Mutating a minibinder against a ChrR-like cupin domain

The starting design was a 64-residue minibinder modelled against a ChrR-like cupin domain-containing protein from Gammaproteobacteria. Its third helix and the preceding loop lay across the target's surface, while its C-terminal tail ran along a target loop and ended among the strands.

Target: MRFVDPLSMEWDAGLVDPQLAPGVAIKPLREDPETGEVSFLYCSPPHRVPPGMAKPQWTHPMVEELYCLEGEYVWGDCGRMGPGGYAWWREDVYHGPAGTDTGYHLFVRTIGGPLVNHFDDEKKPFTWEPEYRPQLPADLMQYAAAYDRPPNY

Starting design: MKERVLKLTDKALERFKDNPDTISALSSLKELLKKQKWSPSYYEKAIDYIVKNPSIRHSPFFPI

A model of the two together, with the target as the first chain:
């Protein structure tokens, strides 16, 4: 299927580990059955790693790309991104844990295979500049206050 | 194709019955396959990765 309407889809919360990302849900958009590559929308309510829980680091055997549509996605001590932010990494780059004070809504794509997480809590996660925040163009600032409602896409 | 991938998963579960992390990942994958949110081919590729790397703690669930 080449055309998908996410507004007609239900969020599916059954695809995530609730200890690592409680309340997260997805809308599947694309699958390539030859490679196992997928594209999906990914949303989360506000959450933090509970006190006393391990701070998991994970990677996966394929390239991952993320684009932030709404809210803020925080990678522990590594950094964070808001609307218009973009992140990607190769296989073998460890990242995590994830958190958010606002919740978030992302577009996610995998390249080269399915998403299978590989956990190693002893690995050091990557670090980038923690103050990176994309700026909304001036003519779009009127939409910054609209994030307390679902988007129409 | 779903039945073939379910049989592959069950064979892997028996093969790795003494590996709790691998059993946990394969069991979760089996439940996801029953729901068929992705095609059976997706799950077959995920099984293949897990069984080829049995010393690694895996999860087919997202985080990202």
């Amino acid at each position: 299927m080449r055309f998908v309407d996410p507004l007609s889809m239900e969020w599916d919360a059954g695809l995530v580990d609730p200890q690592l990302a409680p309340g997260v849900a997805i809308k599947p958009l694309r699958e390539d059955p030859e490679t196992g590559e997928v594209s999906f929308l990914y949303c989360s309510p506000p959450h933090r790693v509970p006190p006393g829980m391990a701070k998991p680091q994970w990677t996966h055997p394929m390239v991952e790309e993320l684009y932030c549509l709404e809210g803020e996605y925080v990678w522990g001590d590594c950094g964070r991104m808001g609307p218009g932010g973009y992140a990607w990494w190769r296989e073998d780059v460890y990242h995590g844990p994830a958190g958010t004070d606002t919740g978030y809504h992302l577009f996610v794509r995998t390249i080269g295979g399915p998403l299978v997480n590989h956990f190693d809590d002893e690995k050091k996660p990557f670090t980038w500049e923690p103050e990176y925040r994309p700026q909304l163009p001036a003519d779009l600032m009127q939409y910054a206050a609209a994030y307390d409602r679902p988007p129409n896409y | 194709m779903k039945e073939r991938v379910l049989k592959l998963t069950d064979k892997a579960l028996e093969r790795f019955k003494d590996n709790p992390d691998t059993i946990s990942a394969l069991s979760s994958l089996k439940e996801l396959l029953k729901k068929q949110k992705w095609s059976p081919s997706y799950y077959e590729k995920a099984i293949d990765y897990i069984v080829k790397n049995p010393s690694i703690r895996h999860s087919p669930f997202f985080p990202i």

All structures and outcomes here were computed, with no assay behind them. Each variant was compared with the reference, the best design so far, and every mutation was in the binder.

The first variant was L32R/K35R/P63L. L32 rested on target L15, K35 grazed target G14, and P63 sat against target W58, N117 and F119. The variant was predicted to keep about the same affinity and was not adopted. All the new residues kept their predecessors' partners, suggesting some tolerance at these positions.

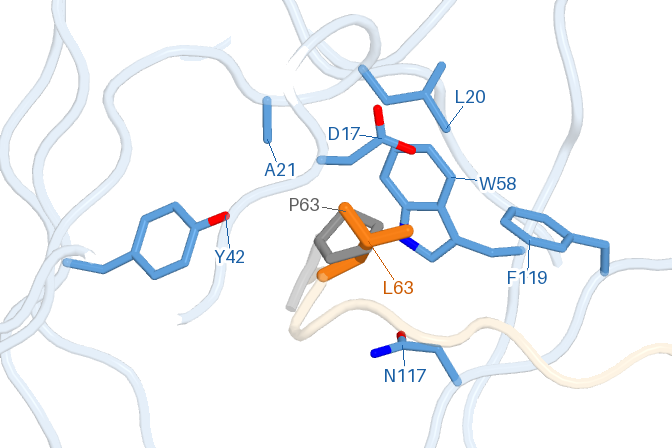
P63L with target W58, N117 and F119; in close-ups the old side chain is gray, the new one orange and the target blue. Dashes in these pictures mark polar contacts in a single prediction; some don't hold up in repeat predictions, and the text doesn't count them.

K45G/I50L/I64V altered helix 3, where K45 touched target T35, G36 and P114 and I50 met target V116, and the terminal I64, which nestled against target Y42, E64, L66 and Y73. Per the model, affinity probably fell sharply. No reliable pose emerged. Glycine may have loosened the helix, and valine may have underfilled the terminal site.

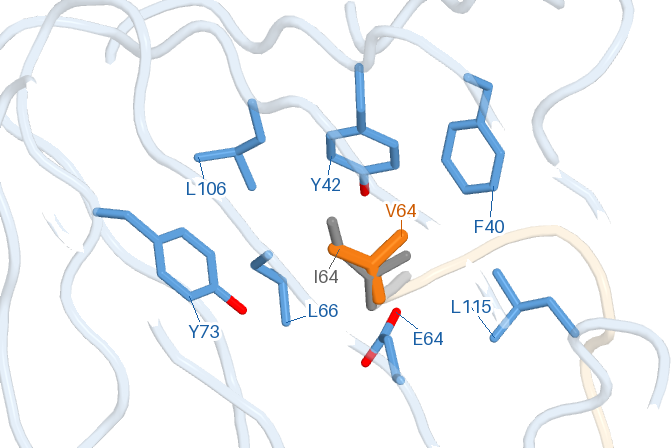
I64V with target Y42, E64, L66 and Y73.

In L32S/S39K/A46K, L32 had covered target L15, S39 had hydrogen-bonded to target E31, and A46 had brushed target P114 and V116. The change badly hurt predicted binding and left the pose uncertain. Lysine might complement E31 in charge, but probably could not reproduce serine's short-range hydrogen bond.

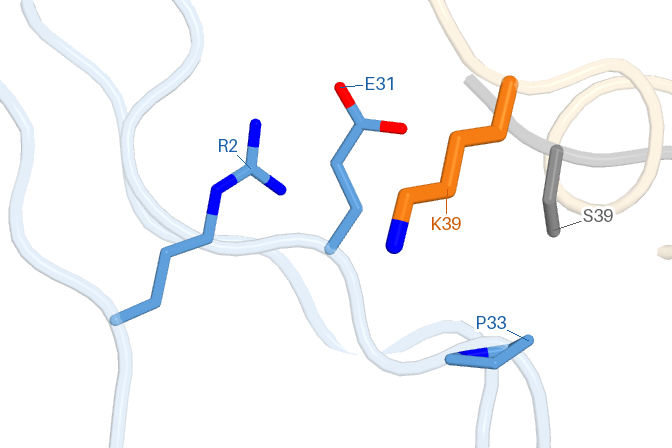
S39K with target E31 and P33.

K37R/A46G/R57V replaced the small A46 and the salt-bridging K37 and R57, partners of target D12 and D121 respectively. When it was introduced, modelled binding was greatly weakened. Without a dependable pose the cause was unclear, though valine could not have kept the bridge to D121.

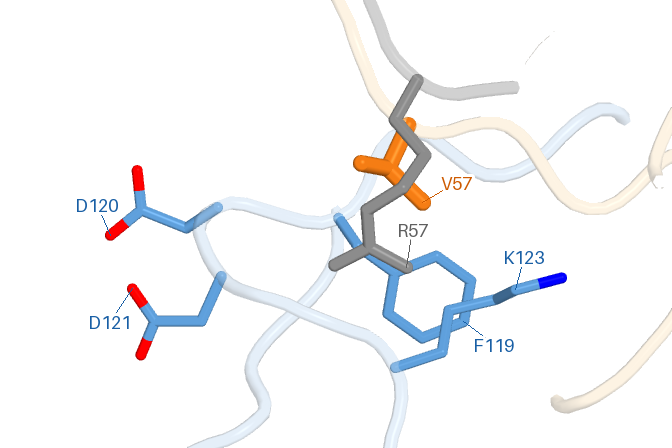
R57V with target F119 and D121.

K45V/I56F/F61L/I64K revisited K45 and I64, along with I56, which lay on target H118, and F61, on target L15, V16 and D17. Predicted binding afterward was much reduced, with no settled placement. A charge in the largely nonpolar site of I64 may have been costly, even with target E64 nearby.

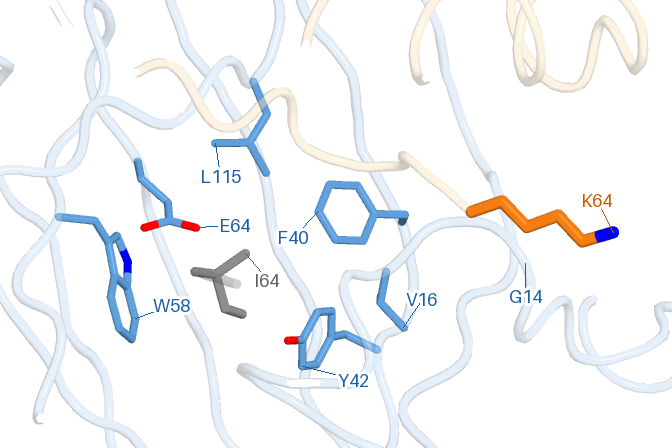
I64K, laid onto the reference pose, with target F40, Y42 and E64.

L32V/S41G/Y42E combined another L32 mutation with changes in helix 3. S41 hydrogen-bonded to the backbone of target P33, while binder Y42 lay on target G36, V38 and P114 and bonded to the L115 backbone. With these mutations, modelled binding appeared greatly diminished. The pose was unresolved, but glutamate seemed a poor substitute for a ring on that nonpolar patch.

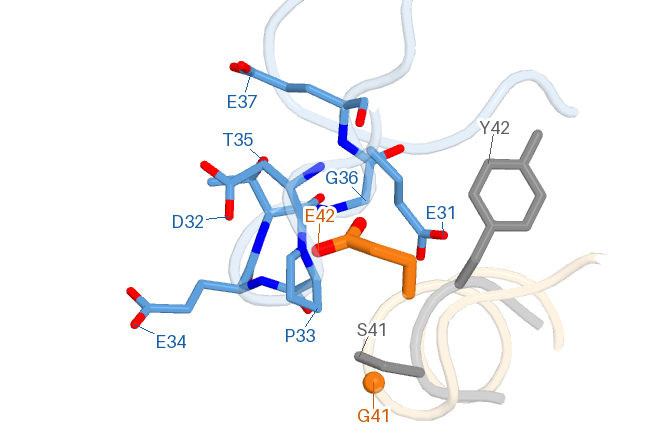
Y42E and S41G, laid onto the reference pose, with target E31, P33 and G36.

K37Y/A46P/S59T changed K37, beside target D12 and L15, A46, near target P114, and S59, whose backbone paired with target N117. The variant was expected to lose much of its affinity and had no trustworthy pose. Proline within helix 3 could have disrupted it, whatever the other mutations did.

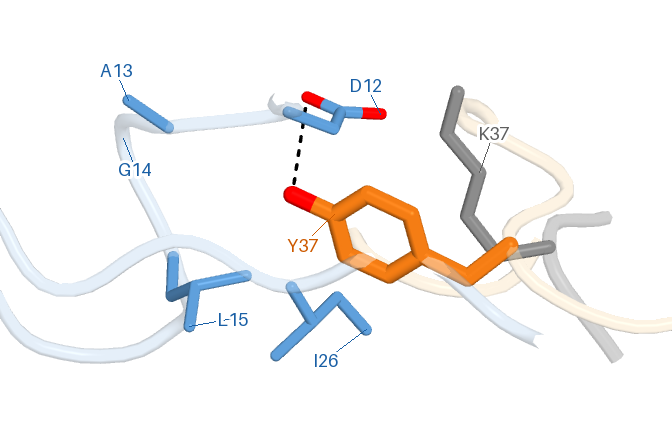
K37Y with target D12, L15 and I26.

L32Q/Y49F/P63E put polar residues where L32 met target L15 and P63 met target W58 and F119, and took the hydroxyl from Y49, which lay on target P61 and V116. Per the model, it probably lowered affinity. The pose was unreliable, though glutamate plausibly suited those aromatic neighbours less than proline or leucine had.

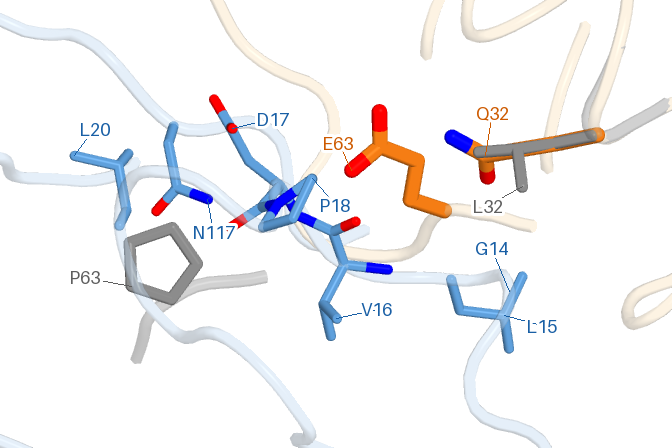
P63E and L32Q, laid onto the reference pose, with target L15, L20 and N117.

W38Q/Y42F/R57M involved W38, which spread over target P28, E31, V38 and F40, together with Y42 and R57, partners of target L115 and D121. The change severely hurt computed binding, and no convincing complex formed. It removed an aromatic surface, a hydrogen-bonding hydroxyl and a charge, any of which could have mattered.

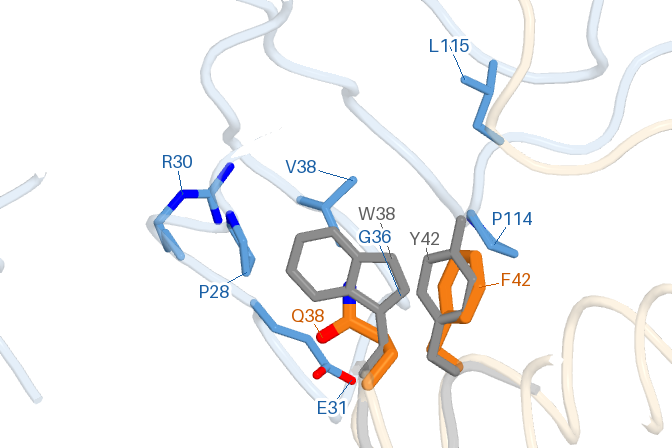
W38Q and Y42F, laid onto the reference pose, with target P28, V38 and L115.

R57E/F62R/P63A lay wholly in the tail, where R57 paired with target D121, F62 touched target V16 and Y42, and P63 met target W58. Once it was introduced, predicted binding was far weaker, with no firm pose. An acid facing D121 and a charge on the nonpolar surface under F62 were both plausible penalties.

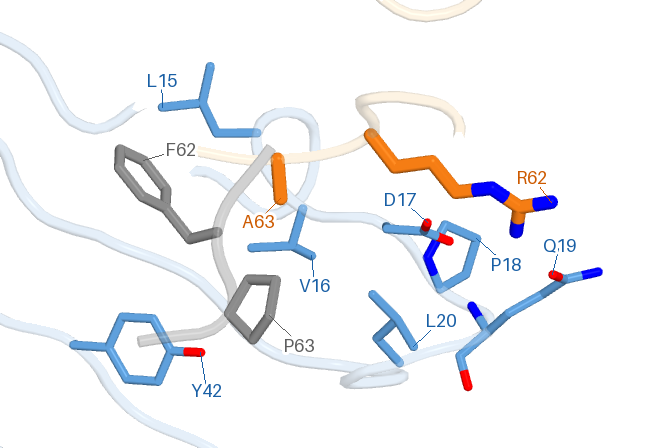
F62R and P63A, laid onto the reference pose, with target L15, V16 and Y42.

K37L/H58T/S59H replaced K37, bridged to target D12, H58, resting on target V116, and S59, lying along target N117 and F119. Predicted binding improved, and this variant became the reference. L37 lay on target L15 and I26, T58 met target H118, and H59 reached target L20 while keeping its backbone bond to N117. The added nonpolar contact may have outweighed the lost salt bridge.

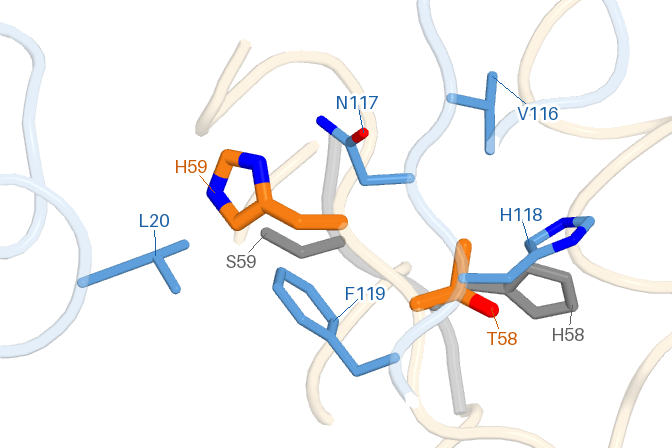
S59H and H58T with target L20, N117, H118 and F119.

W38E/I56H/I64N made hydrophobic positions polar: W38 on target P28 and V38, I56 on target H118, and I64, now against target F40, Y42 and L66. In their presence, modelled binding appeared drastically diminished. No credible pose was found, consistent with positions 38 and 64 needing nonpolar side chains.

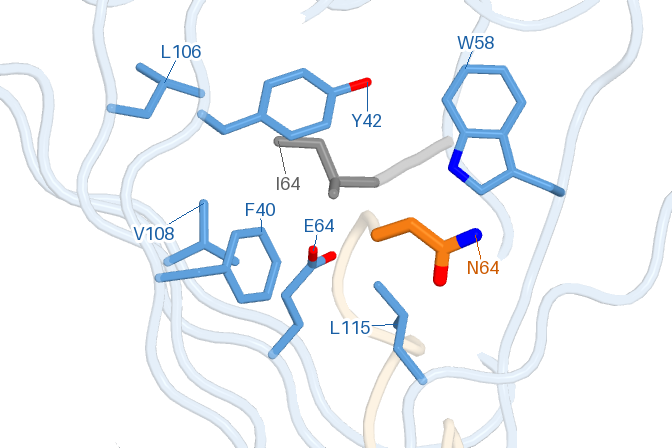
I64N, laid onto the reference pose, with target F40, Y42 and V108.

R57E/P60K/F62Y altered R57, still bridged to target D121, P60, which skimmed target L115 and V116, and F62, now among target V16, A21, I26 and Y42. The variant was predicted to lose a great deal of affinity. K60 reached target F119, but E57 made no lasting contact, Y62 only brushed the surface, and H59 lost its backbone bond to target N117. The tail seemed to have loosened, perhaps through charge repulsion or an ill-fitting hydroxyl.

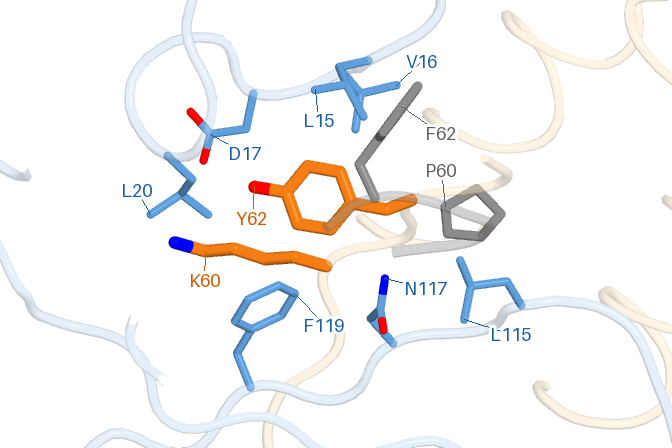
F62Y and P60K with target V16, N117 and F119.

Y42H/I50V/I56Y/R57K touched Y42, on target V38, P114 and L115, I50, just reaching target V116, I56, on target H118, and R57, on target F119 and D121. Per the model, affinity probably dropped steeply, and the pose was indeterminate. Histidine may have been too short to replace tyrosine's bond to L115, and keeping a positive charge at 57 did not rescue the combination.

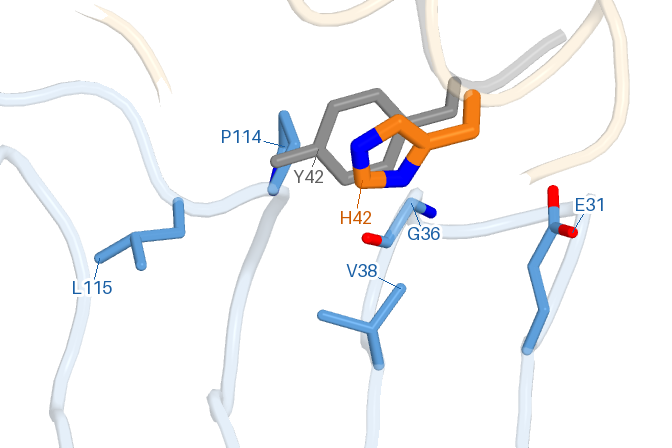
Y42H with target V38, P114 and L115.

H59S/P60A/P63L restored serine where H59 touched target L20 and F119, and replaced P60, near target L115, and P63, on target W58, N117 and F119. The change helped predicted binding and was carried forward. S59 bonded to N117 through both backbone and side chain, A60 made only light contact, and L63 added L20 to proline's partners. P63L had earlier been part of a neutral variant, so any benefit may have depended on its neighbours or on a tail freed of prolines.

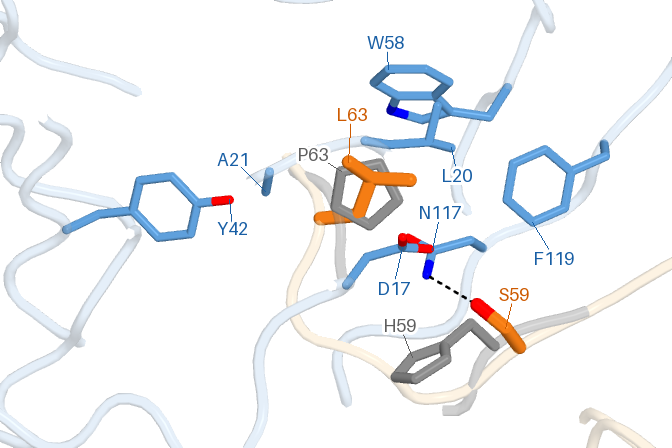
P63L and H59S with target L20, W58, N117 and F119.

L37V/W38F/F61G/F62I shrank L37, on target L15, I26 and P28, W38, on target P28, E31 and V38, F61, on target V16 and D17, and F62, on target L15, V16, I26, F40 and L115. With these introduced, modelled binding improved, giving a new reference. V37 gave up I26, while F38 reached it and L15. G61 kept only a backbone bond to target N117, and I62 retained phenylalanine's packing partners and added target Y42. Smaller side chains may have let loop and tail fit together more closely, though no mutation was tested alone.

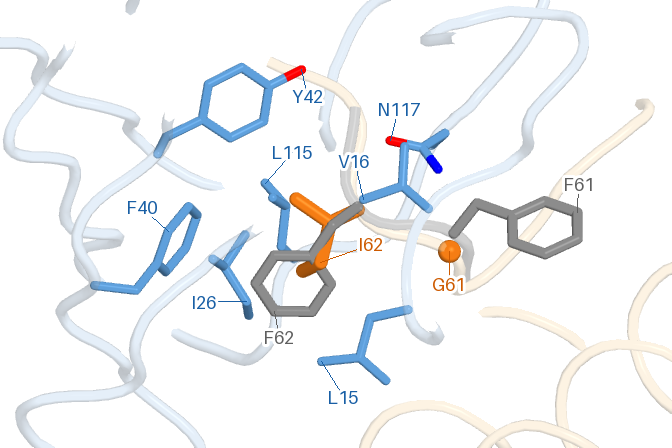
F62I and F61G with target L15, V16, I26, F40 and N117.

S39T/Y49F/R57S changed S39, bonded to target E31, Y49, now bonded to the backbone of target G112, and R57, lying on target F119 and P125 with a backbone bond to D121. Predicted binding was reduced, and the reference stood. T39 kept its hydrogen bonds, but F49 lost the one to G112, and S57 retained only backbone pairing with F119. The losses at 49 and 57 were the likelier causes.

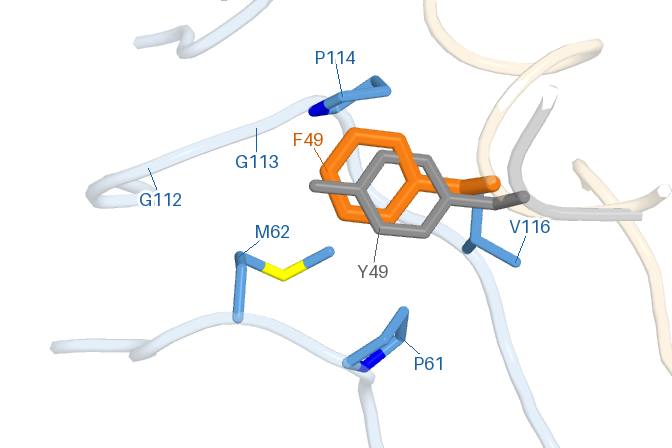
Y49F with target P61, G112, P114 and V116.

The best design was therefore the L37V/W38F/F61G/F62I variant, which differed from the start by K37V/W38F/H58T/P60A/F61G/F62I/P63L. Its predicted binding was far better than the starting design's, and its interface was modelled with confidence.

Final design: MKERVLKLTDKALERFKDNPDTISALSSLKELLKKQVFSPSYYEKAIDYIVKNPSIRTSAGILI

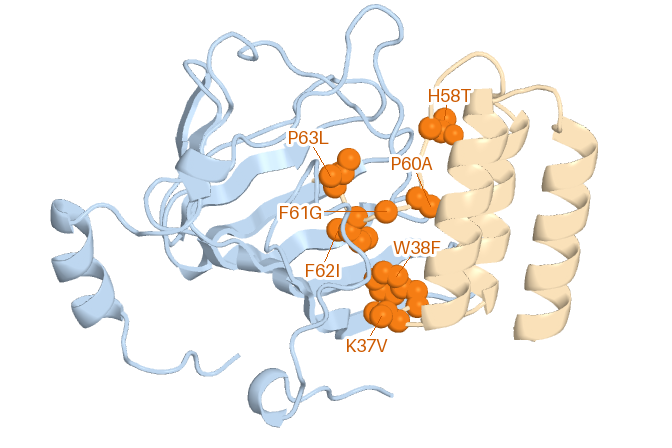
The final complex, with the target pale blue, the binder pale orange and side chains that differ from the start as orange spheres.

The predictions favored nonpolar side chains at binder 37 and 38, over target L15, I26 and P28, and aliphatic ones in the tail: I62 against target V16, F40 and L115, L63 against target L20, W58 and F119, and I64 against target Y42, Y73 and V108. Position 61 needed no side chain. Around this core they favored S39 at target E31, tyrosines at 42 and 49 bonding to the target backbone, a long R57 on target F119, and tail backbone pairing with target N117 and F119.

They disfavored polar or charged residues at 38, 62 and 64, acids at 42, 57 and 63, and glycine or proline in helix 3. Because mutations always came in groups, these preferences remained inferences from combinations.